# Minibinder variants against a bacterial four helix bundle protein

The target is a bacterial four helix bundle protein.

Target sequence: MMITQNANVKSQNMNLNPKTDLRYRSYLFSIEVIKFINTLPDKKVYWVIVDQLLRCATSIGANIVEAKSASSRKDFIKFYEIALKSANETKYWLALLRDATEADKSRIAVLLNEVEEISKMLGSSVITLKNKKF

Starting binder sequence: MSLKEKVKKALDILEEILESGIMDDSGFSEEEKEALKILIKFLKKNKDYKEAFKIALFIKKILKPEEPNNPKKQKKFKKALKEI

Predicted structure:
Amino acid sequence: MMITQNANVKSQNMNLNPKTDLRYRSYLFSIEVIKFINTLPDKKVYWVIVDQLLRCATSIGANIVEAKSASSRKDFIKFYEIALKSANETKYWLALLRDATEADKSRIAVLLNEVEEISKMLGSSVITLKNKKF
Amino acid sequence: MSLKEKVKKALDILEEILESGIMDDSGFSEEEKEALKILIKFLKKNKDYKEAFKIALFIKKILKPEEPNNPKKQKKFKKALKEI
């Protein structure tokens, strides 16, 4: 799947590492979700699922970016929690697509694995931030 | 300016950046540019303007470090992003 090996090469101007930068990793994930959605037939069974999937998948990165602009630690944690919720919603819609439609199950499995890794990173960050003293 | 108007302005600017050829010598592949154009079209239909604006700002943040190498295109790129 393209999120792994072939997604390693990005603009030298970004100076980002997808394994360590949640913002960049969530961007790459969003791109892969959009590419996948674009392969789906234009049928009514897909319309609601695709709309929700696109919304929640791209909201992960949007909330990570908003956290970087937060004026307090409490607001930073709040945006990360929203990003984590969006990641969990993304898992739900991907699973529904996998189980209720004829969408490519191997492509969905790759996307599910990646959003699981993103959610683990988000969850770990939230736990760390909440465990800080004073 | 209303949040609806801010969203429309942001999306129009982002779309123009991606369609005008300004980003042709950037680090983005044609597939990545096309995916972002699809997202922008989706956002134009989104009535949750707070969420749409967050995602538009996300797109801006991803584009900003990928400025074109050509000085004339770079100037146009920076000017356009400032309007968002």

All structures and binding effects here are computed rather than measured, and may be mistaken.

## L36F

In the starting design, which is the first parent, binder L36 sits in helix 2 against target I31. Relative to the parent, L36F is predicted to disfavor complex formation. The variant cannot be placed reliably on the target, so its contacts are unknown. A rigid ring may fit poorly in the space that leucine occupies. L36 stays.

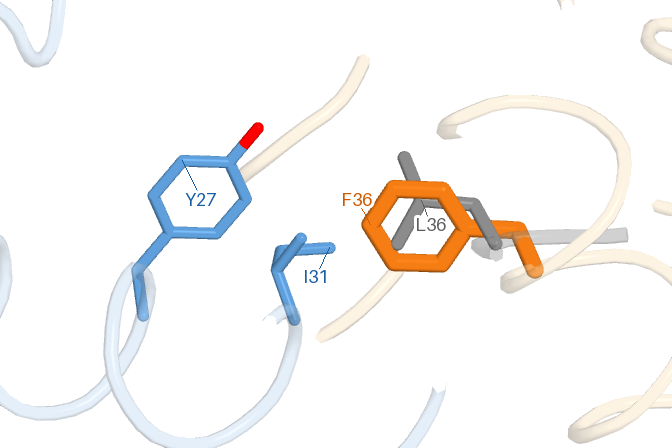
L36F with target Y27 and I31, showing the old side chain in gray, the new one in orange and target residues in blue. Each close-up shows one of several predicted models, with close polar atoms joined by dashes; a bond that most other predictions lack is treated as absent in the text.

## F42I

Binder F42, in helix 2, lies against target D51, L54 and R55. For the F42I variant, the predicted strength of binding shrinks. Its bound position is uncertain, but the shorter, beta-branched isoleucine probably cannot cover the surface that the ring spans. The parent keeps F42.

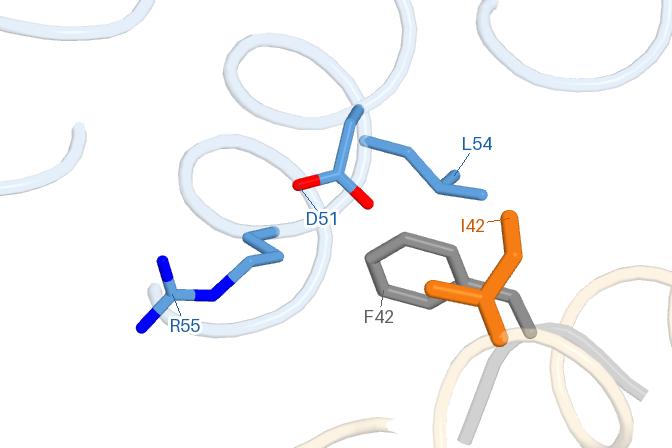
F42I with target D51, L54 and R55.

## F28W

Binder F28 is a loop residue that rests on target Y27. Introduced into this binder, F28W is a setback for modelled binding. No dependable complex emerges to show why, though the larger indole may be hard to accommodate beside Y27. The mutation is dropped.

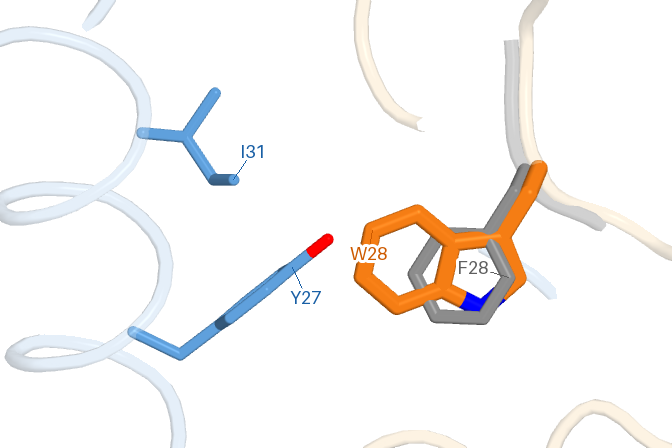
F28W with target Y27 and I31, the variant laid onto the parent's pose.

## A35V

The methyl group of binder A35, in helix 2, meets target I31 and I34. In the predictions, A35V seems to disfavor complex formation relative to the parent. The valine's contacts are unresolved. Alanine lets helices approach closely, and a branched side chain here could hold them apart. A35 is retained.

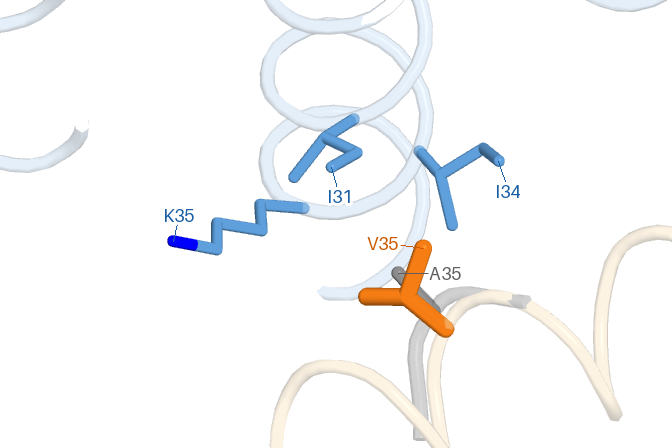
A35V with target I31, I34 and K35.

## E31Q and I38A

Both mutations fall in binder helix 2, where E31 lies along target K35 and forms a salt bridge with it, and I38 touches target I34 and N38. For this variant, the expected strength of binding falls, and its placement is unreliable. Glutamine removes a charge and alanine removes nonpolar surface, so either or both could be responsible. Neither is kept.

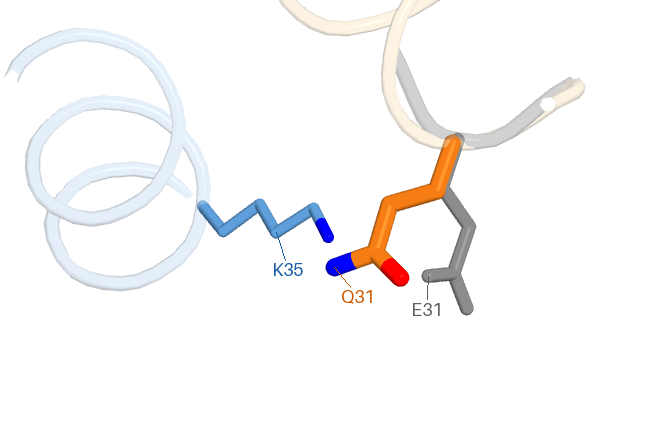
E31Q with target K35, the variant laid onto the parent's pose.

## F42I and K54Y

Binder F42 contacts target D51, L54 and R55. Binder K54, in helix 3, hydrogen bonds to target N63 and lies against E66 in a salt bridge. Together, F42I and K54Y are a predicted setback for binding, with no well-defined complex. Tyrosine cannot supply the charge that pairs with E66, but F42I is already unfavorable alone, so the effect of K54Y is unclear. The parent is unchanged.

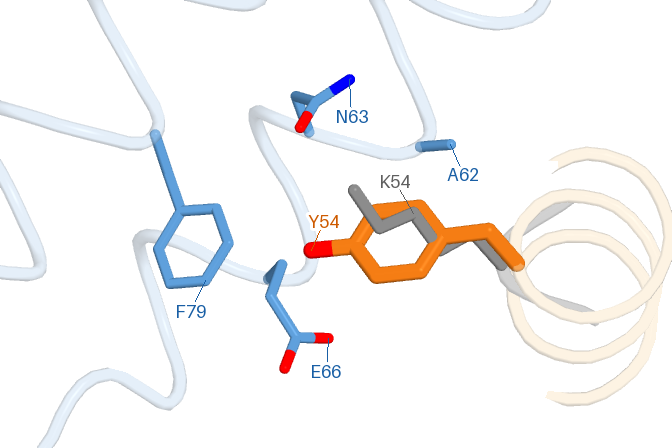
K54Y with target A62, N63, E66 and F79.

## F42N

F42N puts a small amide in place of the binder ring that covers target D51, L54 and R55. Compared with the parent, it is computed to disfavor complex formation. No new contacts can be trusted. As with isoleucine, the likely cost is the loss of a broad face against L54 and the aliphatic part of R55. F42 stays.

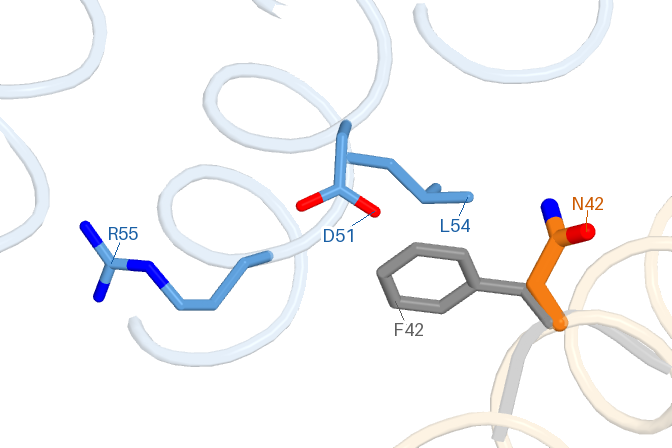
F42N with target D51, L54 and R55, the variant laid onto the parent's pose.

## E32N and I62L

Binder E32, in helix 2, forms a salt bridge with target K10, while binder I62, in helix 3, touches target Y27. With E32N and I62L, modelled binding weakens. The variant has no clear bound arrangement. The lost charge or the altered branching beside Y27 might matter, and the pair does not separate them. Both are set aside.

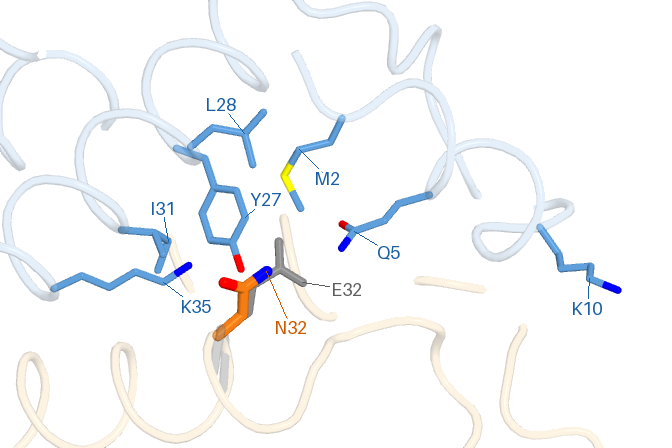
E32N with nearby target residues, including K10, Y27, I31 and K35.

## F42E

F42E places an acid where the binder's phenylalanine meets target D51, L54 and R55. In this binder it is a setback for predicted binding, and the complex is poorly defined. Glutamate could in principle pair with R55, but it gives up the aromatic surface and brings negative charge near D51 and the nonpolar L54. The parent again keeps F42.

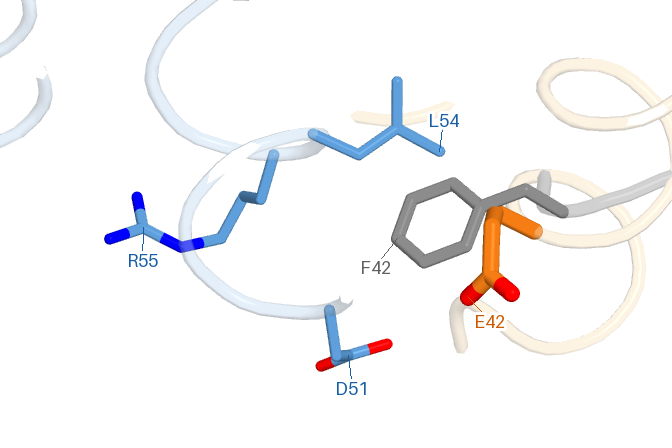
F42E with target D51, L54 and R55, the variant laid onto the parent's pose.

## E31Y

Binder E31 lies against target K35 and pairs with its charge. Relative to the parent, E31Y is expected to disfavor complex formation. Where the tyrosine would sit is uncertain. Loss of the salt bridge is a plausible cause, and would also fit the variant containing E31Q. E31 remains.

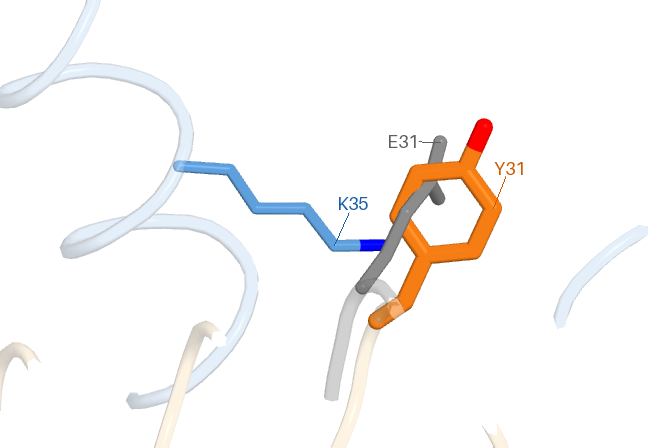
E31Y with target K35, the variant laid onto the parent's pose.

## K61D

Binder K61, in helix 3, touches target V65. For the K61D variant, the predicted strength of binding grows greatly. D61 keeps the V65 contact and adds salt bridges with target R23 and K68. The lysine probably faced repulsion from these basic residues, which reversing the charge turns into attraction. This variant becomes the parent.

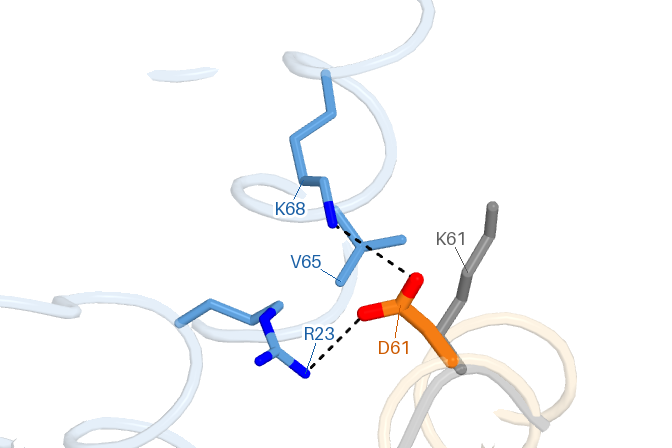
K61D with target R23, V65 and K68.

## F42W

In the parent carrying D61, binder F42 still rests on target D51, L54 and R55. Introduced here, F42W is a roughly neutral change for computed binding. W42 touches the same residues and adds a hydrogen bond to D51, while binder E51 loses its salt bridge with target R55. The gain and loss may offset each other, and the result suggests that a broad aromatic face is what this site needs. The parent retains F42.

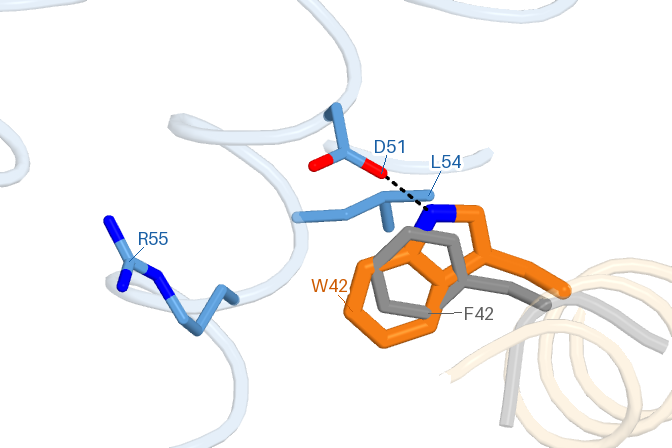
F42W with target D51, L54 and R55.

## E51K and F58M

In binder helix 3, E51 lies against target R55 in a salt bridge and hydrogen bonds to target S59. Binder F58 nestles among target Y27, G61, A62 and V65. Relative to the parent, E51K with F58M is predicted to strongly disfavor complex formation. No reliable structure results. Lysine may repel R55, and methionine may fill the shallow space over G61 and A62 less well than a ring, but their shares are unknown. Neither is carried forward.

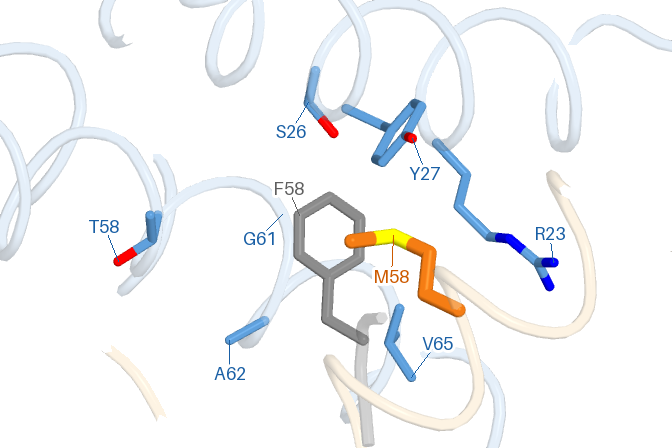
F58M with surrounding target residues, including Y27, G61, A62 and V65.

## L36M

L36M replaces the branched binder leucine next to target I31 with a longer, more flexible side chain. For this variant, the modelled strength of binding shrinks sharply. M36 only grazes target Y27 and I31. Elsewhere, binder E31 gains packing against target K35 and binder E66 against target K10, apparently without compensating. Taken with L36F, this suggests that leucine's shape matters beyond its hydrophobicity. L36 stays.

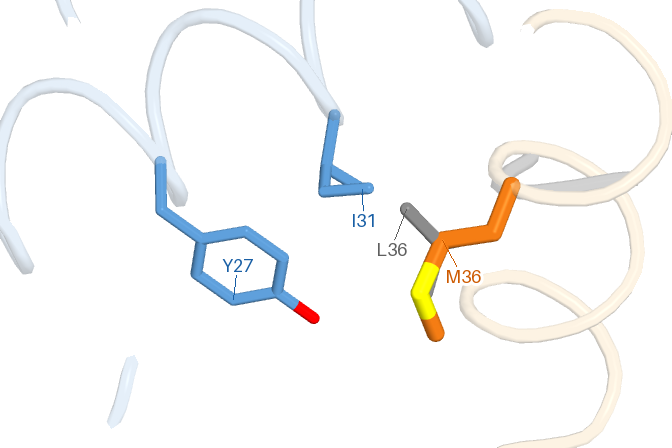
L36M with target Y27 and I31.

## E31Y in the D61 parent

Binder E31 forms a salt bridge with target K35 in this parent too. Introduced into this background, E31Y is a large setback for predicted binding. The variant's position on the target is again uncertain. The same direction in both backgrounds supports the inference that K35 is best met by a negative charge. The mutation is not kept.

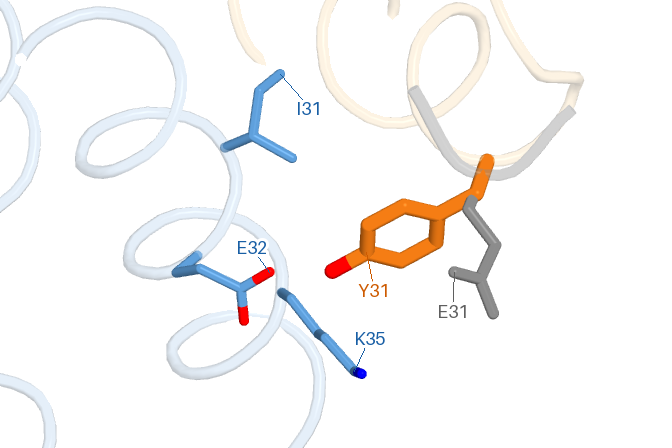
E31Y with target I31, E32 and K35.

## P65D

Binder P65, at the end of helix 3, touches target M14 in the starting design but has no consistent target contact in the current parent. Relative to that parent, P65D is predicted to favor complex formation. D65 forms a salt bridge with target R23, so the gain probably comes from bringing another acid to the basic patch that binder D61 engages. The variant, carrying K61D and P65D, becomes the parent.

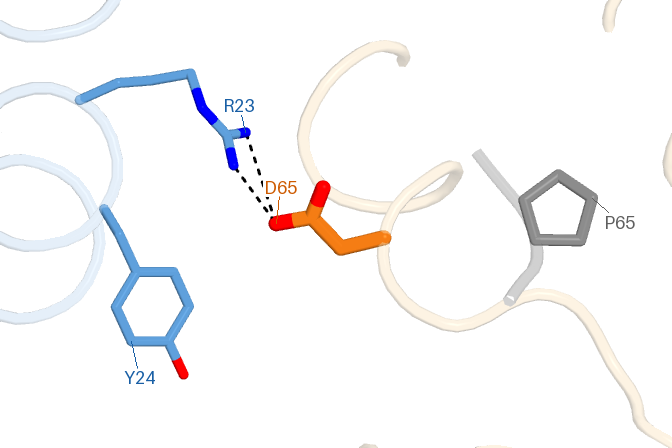
P65D with target R23 and Y24, the old binder laid onto the new pose.

## F28I and N46M

Both positions lie in binder loops: F28 leans on target Y27, and N46 makes no lasting contact with the target. With F28I and N46M, the expected strength of binding grows. I28 has no persistent target contact, and M46 just brushes target R55. Meanwhile, binder E32 gains packing against target Y27 and I31.

A smaller residue at 28 may let helix 2 settle closer, which would agree with the result for the bulkier F28W. However, the new side chains' own contacts explain little, and neither mutation is tested alone. Both are carried forward.

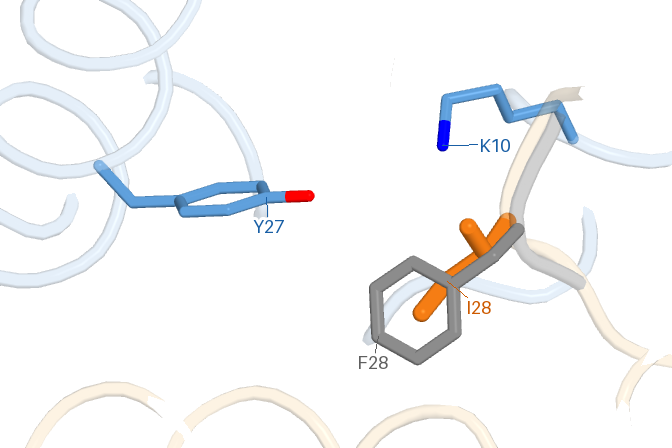
F28I with target K10 and Y27.

## The design with F28I, N46M, K61D and P65D

The best design in the series carries these four mutations, and its predicted binding is far better than that of the start.

Final binder sequence: MSLKEKVKKALDILEEILESGIMDDSGISEEEKEALKILIKFLKKMKDYKEAFKIALFIKDILKDEEPNNPKKQKKFKKALKEI

Its complex is modelled with confidence, with binder helices 2 and 3 lying against the target's helices.

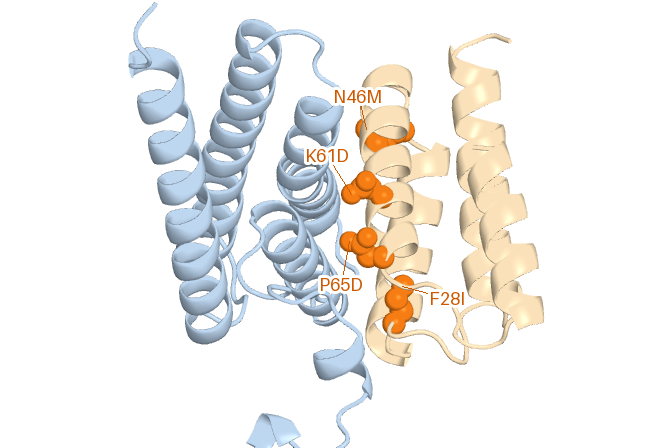
The whole final complex, with the target in pale blue, the binder in pale orange and the side chains that differ from the start as orange spheres.

## What the predictions favor against this target

The predictions favor a closely fitted nonpolar center. On binder helix 2, that means a small alanine at 35 against target I31 and I34, leucine at 36 against Y27 and I31, and an aromatic ring at 42 over D51, L54 and R55, where phenylalanine and tryptophan do about equally well. Binder I38, L39, I55, F58 and I62 extend this surface across target I34, L54, T58, Y27 and the G61 to V65 stretch, although no variant isolates their contributions.

Around that center, the predictions favor complementary charges. The largest modelled gain comes from aspartate at binder 61, facing target R23 and K68, with a further gain from aspartate at 65, also facing R23. Glutamate at binder 31 suits target K35. Binder K54 pairs with target N63 and E66, and binder E51 hydrogen bonds to target S59, so both are reasonable to keep, though each is changed only alongside another mutation. In the loops, I28 and M46 are supported only as a pair.

The predictions argue against lysine at binder 61, losing the acid at 31, adding bulk at 28 or 35, exchanging leucine 36 for phenylalanine or methionine, and replacing the ring at 42 with a smaller aliphatic, polar or acidic side chain.